Mutational refinement of a nanobody against RraB

The target was the ribonuclease E inhibitor RraB from Bacillaceae.

Target sequence: MFFKKRKFPRDEDGDVLHALDKYGCDFSVEQTVEFVIDVPNEISGIQVLEVLKTEGYRCELDHDEEEEMWTVYCFNDMMLTYEGIVEIQNKLRDLVHPLDGEIDGWGVGLEE

Starting nanobody, numbered sequentially along the chain: QVQLVESGGGLVQPGGSLRLSCAASGFTISSYFMTWVRQAPGKGPEWIATISNSDRKFYADSTKGRFTISRDNAKNTLYLQMTSLKPEDTALYYCARSRTDFFFFVGPAYRGPGTQVTVSS

Here is the predicted structure of the unmutated complex.
Amino acid sequence: MFFKKRKFPRDEDGDVLHALDKYGCDFSVEQTVEFVIDVPNEISGIQVLEVLKTEGYRCELDHDEEEEMWTVYCFNDMMLTYEGIVEIQNKLRDLVHPLDGEIDGWGVGLEE
Amino acid sequence: QVQLVESGGGLVQPGGSLRLSCAASGFTISSYFMTWVRQAPGKGPEWIATISNSDRKFYADSTKGRFTISRDNAKNTLYLQMTSLKPEDTALYYCARSRTDFFFFVGPAYRGPGTQVTVSS
Repeated sequence: MFFKKRKFPRDEDGDVLHALDKYGCDFSVEQTVEFVIDVPNEISGIQVLEVLKTEGYRCELDHDEEEEMWTVYCFNDMMLTYEGIVEIQNKLRDLVHPLDGEIDGWGVGLEE
Repeated sequence: QVQLVESGGGLVQPGGSLRLSCAASGFTISSYFMTWVRQAPGKGPEWIATISNSDRKFYADSTKGRFTISRDNAKNTLYLQMTSLKPEDTALYYCARSRTDFFFFVGPAYRGPGTQVTVSS
């Protein structure tokens, strides 16, 4: 295992996928991927939520009152591929940027 | 409000060591995945290490066992202990918070301004 070859491009998304592979994530099955979208206020959050739901995504709007932050979580069950992760982030970015949404990254739950 | 402030960078000779700190305020670091990222001149950001909310630790291959991520929950502070430093480690190092309990991601919203590490003779 000390010579495991890198399968993914050397960029932000590729580095995460490489780490997931190194730490034993199962790429042979679909994973629930959470995409994180920051929004500046409730109005932007509701607009983003509605646009993404219209496009068929499962999403939730969260407000952290203590930190005064608004976040839309967008969930997608998918095979983990570099091209898939990049494509969805690009699509989400195009949908949310006009509404003051910013893509803040993505993650996959680890079994602990 | 969420803030992250890095410190501990500087000029160091090859083979040297540094300990970077990331002081967090506005949230409890033990509740989140916390990450170190570096960016060298003319290159994109590079993930270095992540520590989970359950203290599981993840490292990029480029660290080659030379770096250790840790945190002190009482001080709400994240650390990166770096040893055997090489010129290739020269970069702006910053910490970032994941907004979820999910594994790792890199995004623009919850990171500090960074601390410069320069490895040169």

All structures and binding effects described here were computed rather than measured.

The first design combined R56H/F104P/Y110P. Binder Phe104 had packed against target Val16, while Arg56 grazed target Tyr23, Glu111 and Glu112, and Tyr110 grazed target Met69. Predicted affinity was lower, so the starting nanobody remained the parent. No reliable pose emerged; two prolines may have distorted the CDR3 loop.

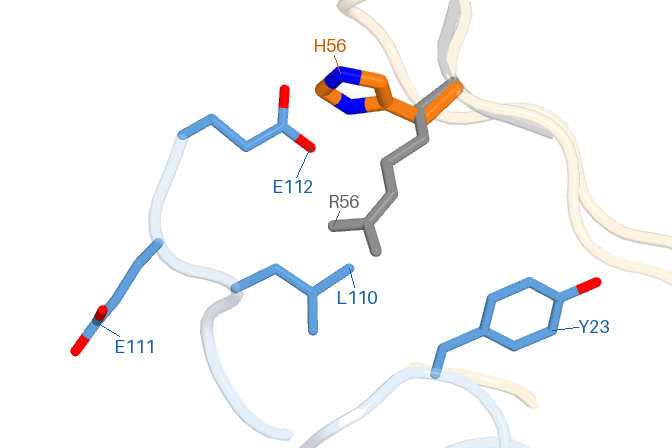
R56H on the parent's pose near target Tyr23, Glu111 and Glu112, with the old side chain gray, the new one orange and target residues blue. Dashes in these pictures mark polar contacts in a single prediction; the text counts only contacts that most of the models share.

R56N/F105M again replaced Arg56, along with a phenylalanine lying against target Gly105 and Trp106. The predicted effect was neutral, and the parent was retained. Asn56 only brushed target Glu112, and Met105 target Trp106, suggesting that the ring was dispensable.

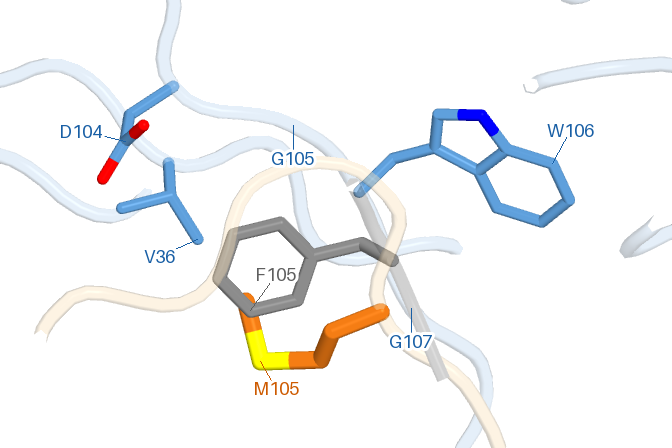
F105M beside target Gly105 and Trp106.

In F33W/P108L, the original phenylalanine had skimmed target Leu110 and the proline had rested on target Asp104. Predicted affinity rose, and both mutations were carried forward. Trp33 packed against target Glu112, while Leu108 added a backbone hydrogen bond to target Asp104, plausibly through the amide hydrogen that proline lacks. Either could explain the gain.

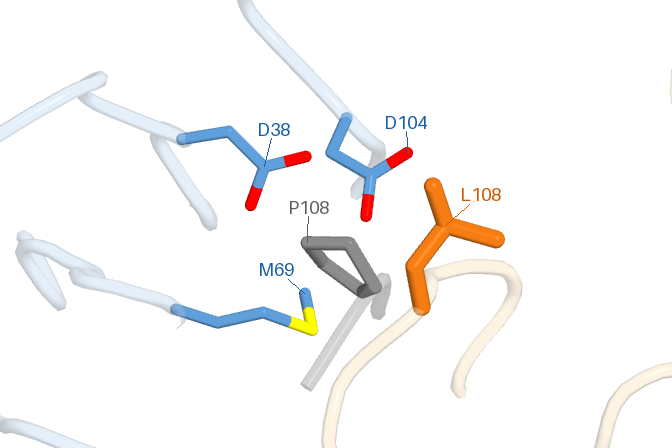
P108L on the new pose, near target Asp38, Met69 and Asp104.

L108Y then exchanged the leucine bonded to target Asp104. The predicted effect was positive, making this design the parent. Tyr108 only grazed target Glu12 and Asp104, but the pose shifted, bringing binder Val2 onto target Glu67 and binder Val106 onto target Val16. The benefit probably came from this repositioning.

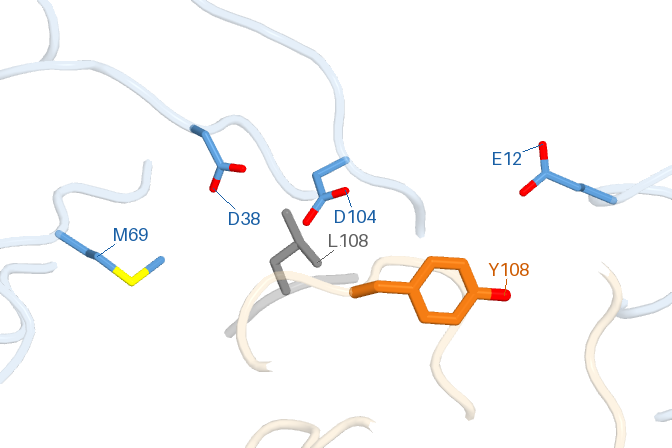
L108Y near target Glu12 and Asp104.

Y59L/R99E altered a tyrosine with backbone hydrogen bonds to target Lys22 and Tyr23, and an arginine resting on target Tyr73. Predicted affinity was much lower. Leu59 preserved the backbone bonds, whereas Glu99 scarcely reached target Tyr73. Reversing the charge beside an acidic surface was the likelier cause.

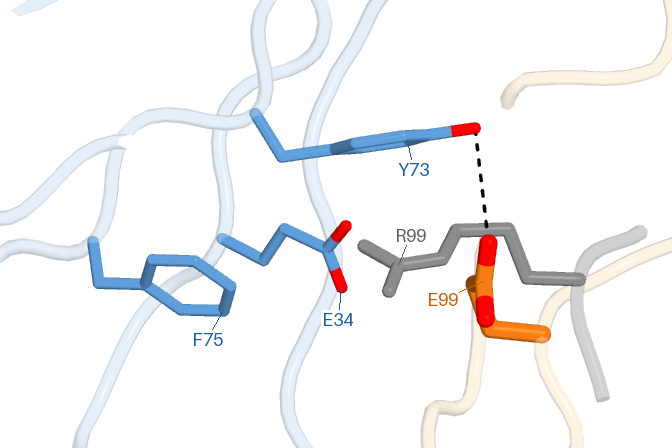
R99E near target Glu34, Tyr73 and Phe75.

Before F103I/G107S, binder Phe103 covered target Glu34 and Gly107 to Gly109, and binder Gly107 shared a backbone bond with target Asp104. The pair had a negative predicted effect. Ser107 hydrogen-bonded to target Asp104, while Ile103 moved to target Leu110, perhaps sacrificing useful packing.

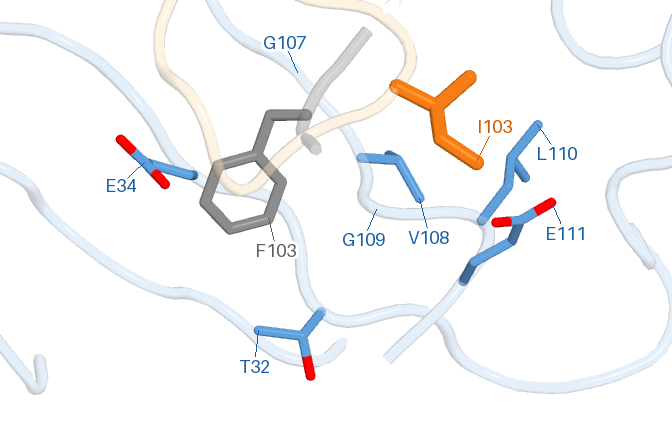
F103I among target Glu34, Val108 and Leu110.

F103I was also tested alone, removing the same ring from target Glu34 and Gly107 to Gly109. Predicted affinity again fell below the parent's. Ile103 met target Leu110, and binder Val106 lost its backbone bond to target Trp106. Isoleucine's branching close to the backbone may have suited this site poorly.

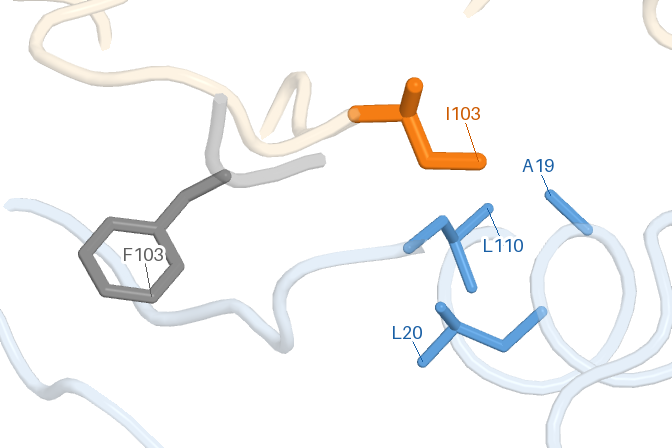
F103I on the new pose, near target Ala19, Leu20 and Leu110.

D101Y/F105Y replaced an aspartate without a steady partner and a phenylalanine that now lay on target Val36. The predicted effect was negative. Tyr101 covered target Glu34 and Gly107 to Gly109, and Tyr105 met target Asp104, but the accompanying loss of contacts with target Glu67 and Val16 may have outweighed this.

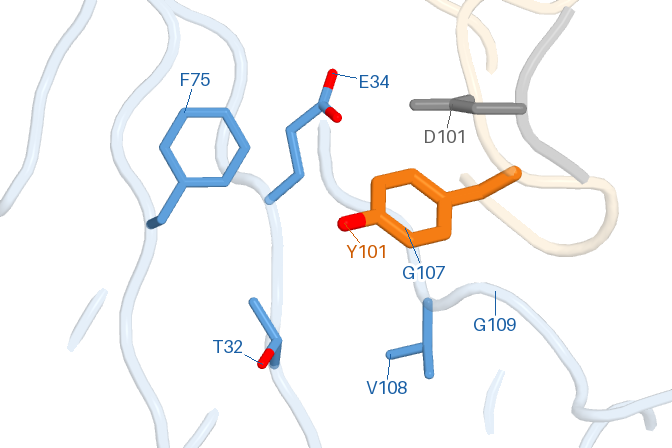
D101Y on the new pose, beside target Glu34 and Gly107 to Gly109.

R56Y/R99F/Y110N changed residues that had contacted, respectively, the target's Tyr23 backbone, its Tyr73, and its Asp64, Glu67 and Met69. Predicted affinity dropped sharply. Without a dependable pose, the contacts offered no explanation, although removing two positive charges may have weakened attraction to this acidic target.

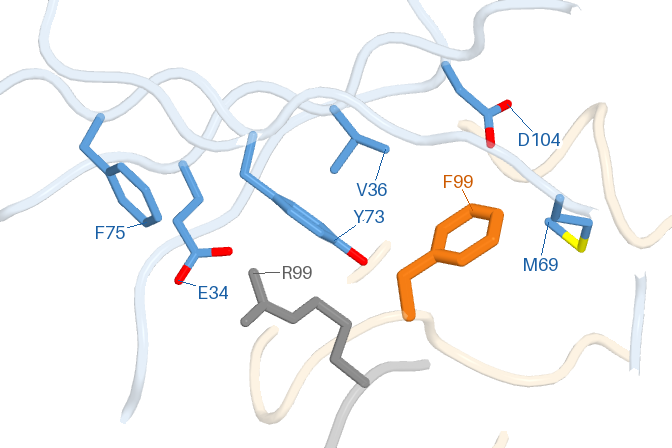
R99F near target Val36, Tyr73 and Asp104.

F105A/V106N removed the ring on target Val36 and a valine packed against target Val16, Gly105 and Trp106. Predicted affinity was higher, and both mutations entered the parent. Ala105 made only light contacts. Asn106 kept the valine's backbone bond to target Trp106 and added hydrogen bonds to target Asp13 and the Glu12 and Trp106 backbones. The smaller neighbour may have made room for this polar network.

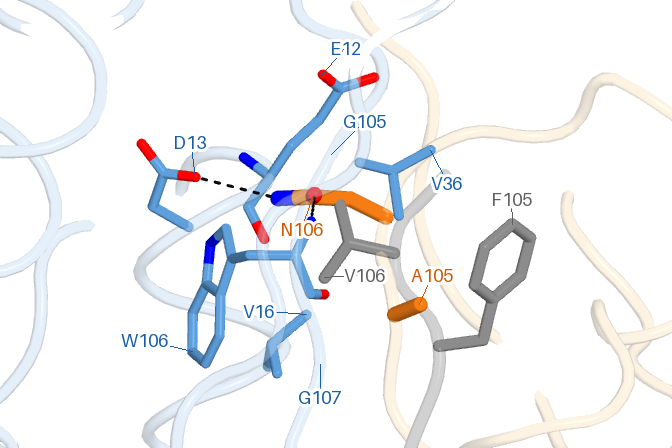
F105A/V106N among target Glu12, Asp13, Val16 and Trp106.

Next came R99N/F104Y. Binder Arg99 now formed salt bridges with target Asp38 and Asp104 and contacted target Val36 and Thr71, while Phe104 lay on target Ala19 and Leu20. The predicted effect was strongly negative. Asn99 found no stable partner, and Tyr104 moved to target Trp106. Losing the salt bridges probably contributed.

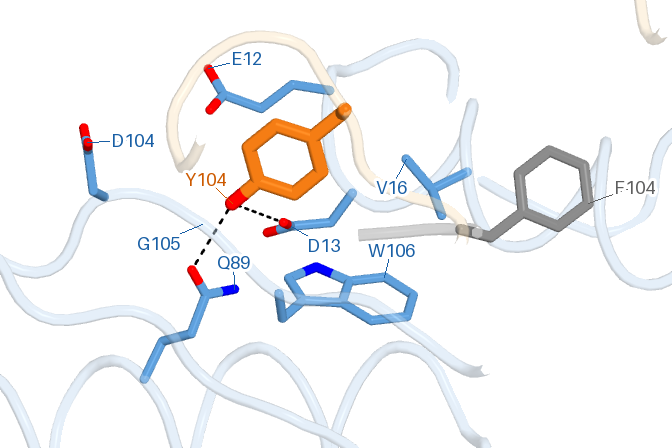
F104Y on the new pose, near target Val16 and Trp106.

N106T replaced the asparagine bonded to target Glu12, Asp13 and Trp106. This lowered predicted affinity. Thr106 still packed against target Glu12 and Val16 but retained a hydrogen bond only to the target's Trp106 backbone, suggesting that a short hydroxyl side chain could not substitute for the amide.

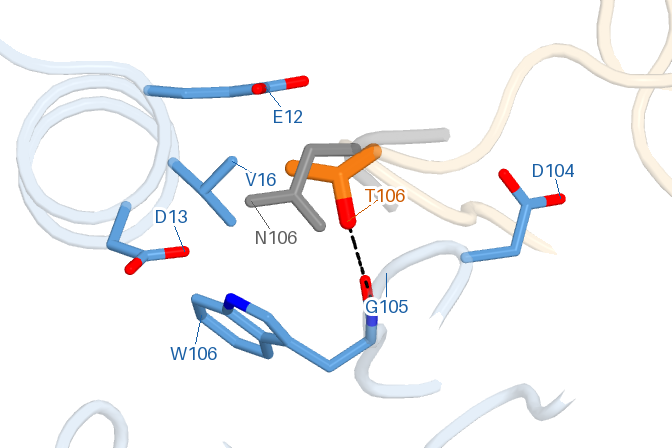
N106T beside target Glu12, Asp13 and Trp106.

F103L/N106R changed the same asparagine and a phenylalanine now resting on target Leu20 and Leu110. The predicted effect was negative. Leu103 touched target Ala19, while Arg106 formed salt bridges with target Glu12 and Asp13. Its backbone bond, however, moved from target Trp106 to Asp104, so the long side chain may have displaced the loop.

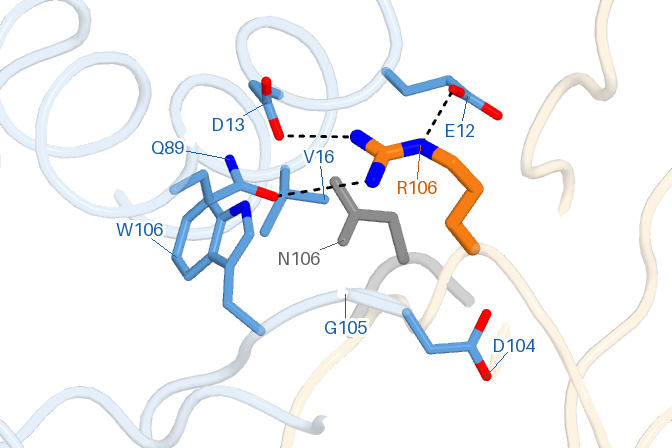
N106R near target Glu12, Asp13, Gln89 and Asp104.

In S98N/F102T/F103L, the serine had lacked steady contacts, Phe102 had lain on target Glu34 and Gly107, and Phe103 on target Leu20 and Leu110. Predicted affinity was much higher, and the design became the parent. Asn98 remained unengaged, Thr102 followed target Gly107 to Gly109, and Leu103 nestled among target Ala19, Leu20 and Leu110, pairing with the target's Val108 backbone. Smaller side chains may have seated the loop better, though no single mutation could be credited.

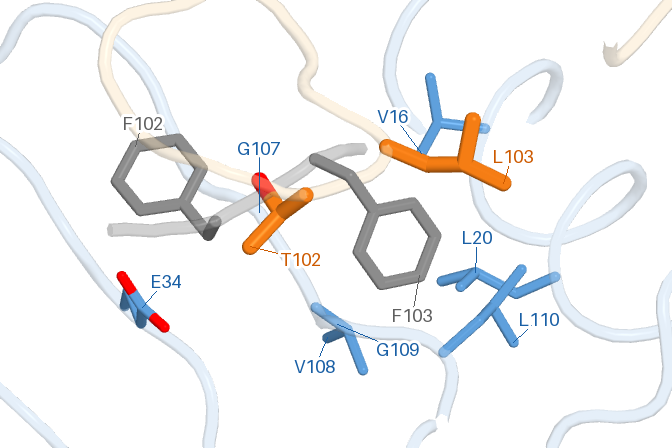
F102T/F103L among target Leu20 and Gly107 to Leu110.

G107S/A109R altered a glycine lightly touching target Glu12, Asp104 and Gly105, and an alanine whose backbone bonded to target Asp104. Predicted affinity was essentially unchanged, and neither mutation was kept. Ser107 hydrogen-bonded to target Asp104 and Arg109 formed a salt bridge with target Asp38, gains possibly offset by the cost of shedding water.

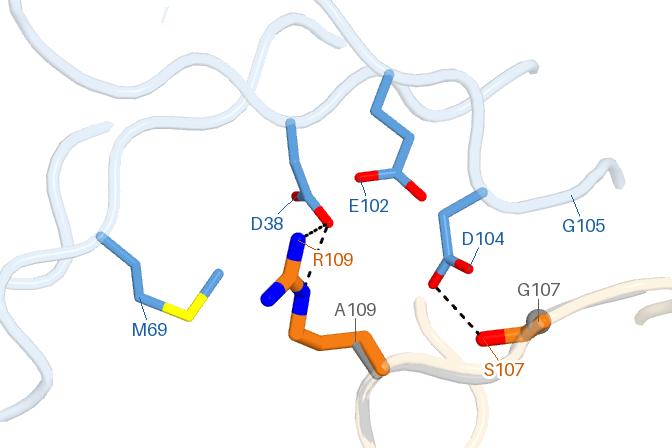
G107S/A109R near target Asp38, Met69 and Asp104.

F58Y/T102S/A105G involved residues packed, respectively, on the target's Tyr23 and Leu110, its Gly107 to Gly109, and its Glu12, Val16 and Trp106. The combined predicted effect was negative. Tyr58 kept its partners, but Ser102 lost target Gly109 and Gly105 retained only a backbone bond to target Trp106. The deleted methyl groups had probably supplied useful packing.

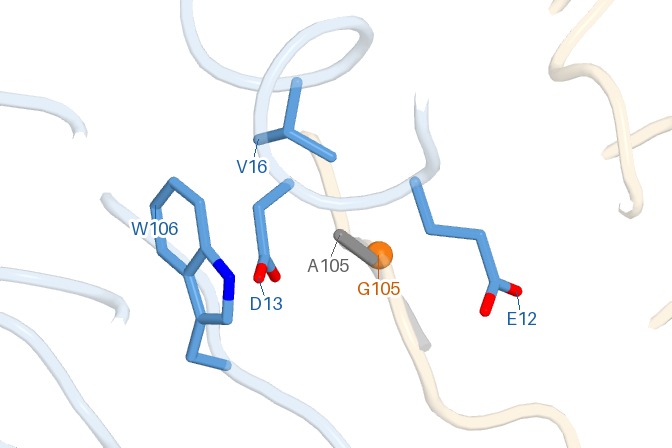
A105G beside target Glu12, Val16 and Trp106.

T100N/Y110L replaced a threonine against target Glu34 and Tyr73 and a tyrosine against target Met69. Predicted affinity declined. Asn100 hydrogen-bonded to target Glu34 and Leu110 met target Glu67, which binder Val2 no longer held. The new contacts apparently did not repay the lost packing.

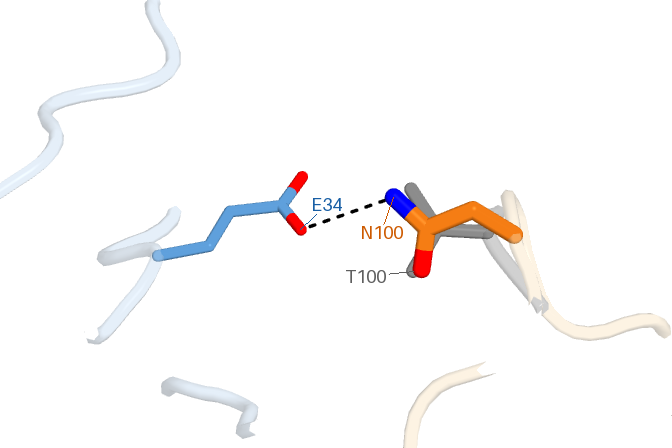
T100N on the new pose, beside target Glu34.

In G26K/Y108R, the glycine had grazed target Glu67 and the tyrosine's backbone had bonded to target Asp104. The predicted effect was negligible, leaving the parent in place. Both contacts persisted, suggesting that neither side chain mattered much in this pose.

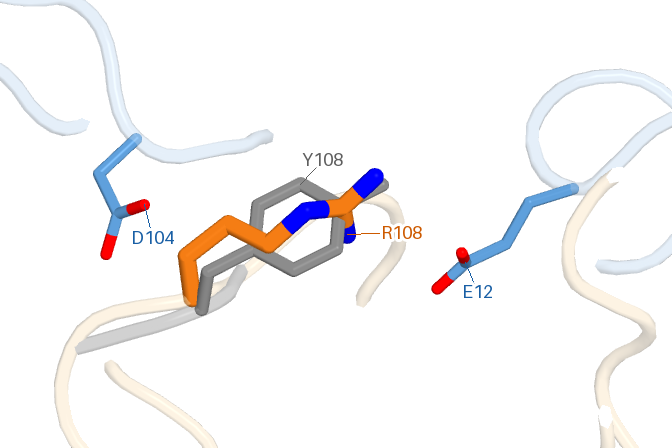
Y108R near target Glu12 and Asp104.

A105M enlarged the alanine tucked against target Glu12, Val16 and Trp106. Predicted affinity was far lower. Met105 lay on target Asp15 and Val16, and backbone bonds to target Trp106 and Val108 disappeared. Although the starting pose had tolerated bulk here, the reseated loop apparently had no room for it.

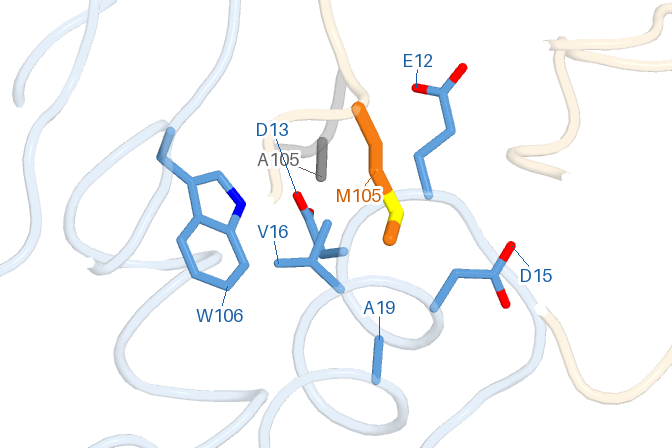
A105M among target Asp15, Val16 and Trp106.

The best design overall carried F33W/S98N/F102T/F103L/F105A/V106N/P108Y. Its interface was modelled with confidence, and its predicted affinity was much higher than that of the starting nanobody.

Final sequence: QVQLVESGGGLVQPGGSLRLSCAASGFTISSYWMTWVRQAPGKGPEWIATISNSDRKFYADSTKGRFTISRDNAKNTLYLQMTSLKPEDTALYYCARNRTDTLFANGYAYRGPGTQVTVSS

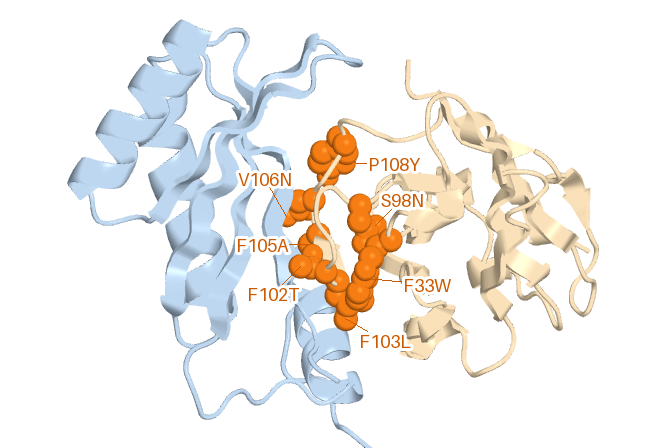
The final complex, with the target pale blue, the binder pale orange and the mutated side chains as orange spheres.

Taken together, the predictions favored a CDR3 that paired its backbone with the target strand from Asp104 to Val108. On the binder, this meant a positive Arg99 between target Asp38 and Asp104, compact threonines at 100 and 102, a hydrophobic Leu103 against target Ala19, Leu20 and Leu110, an aromatic Phe104 over the strand, a small Ala105, and an Asn106 amide reaching target Asp13 and Gln89. Outside this loop, binder Trp47, Phe58, Tyr59 and Asp61 held the target helix from Asp15 to Tyr23, and binder Val2 held target Glu67.

Single mutations in the binder argued against isoleucine at 103, threonine at 106 and, once the loop had settled, bulk at 105. Combined mutations argued less directly against replacing Arg99 or Tyr110 and against adding prolines to CDR3. Extra positive charge brought no predicted gain despite the target's acidity; the models instead favored side chains sized to preserve the backbone pairing.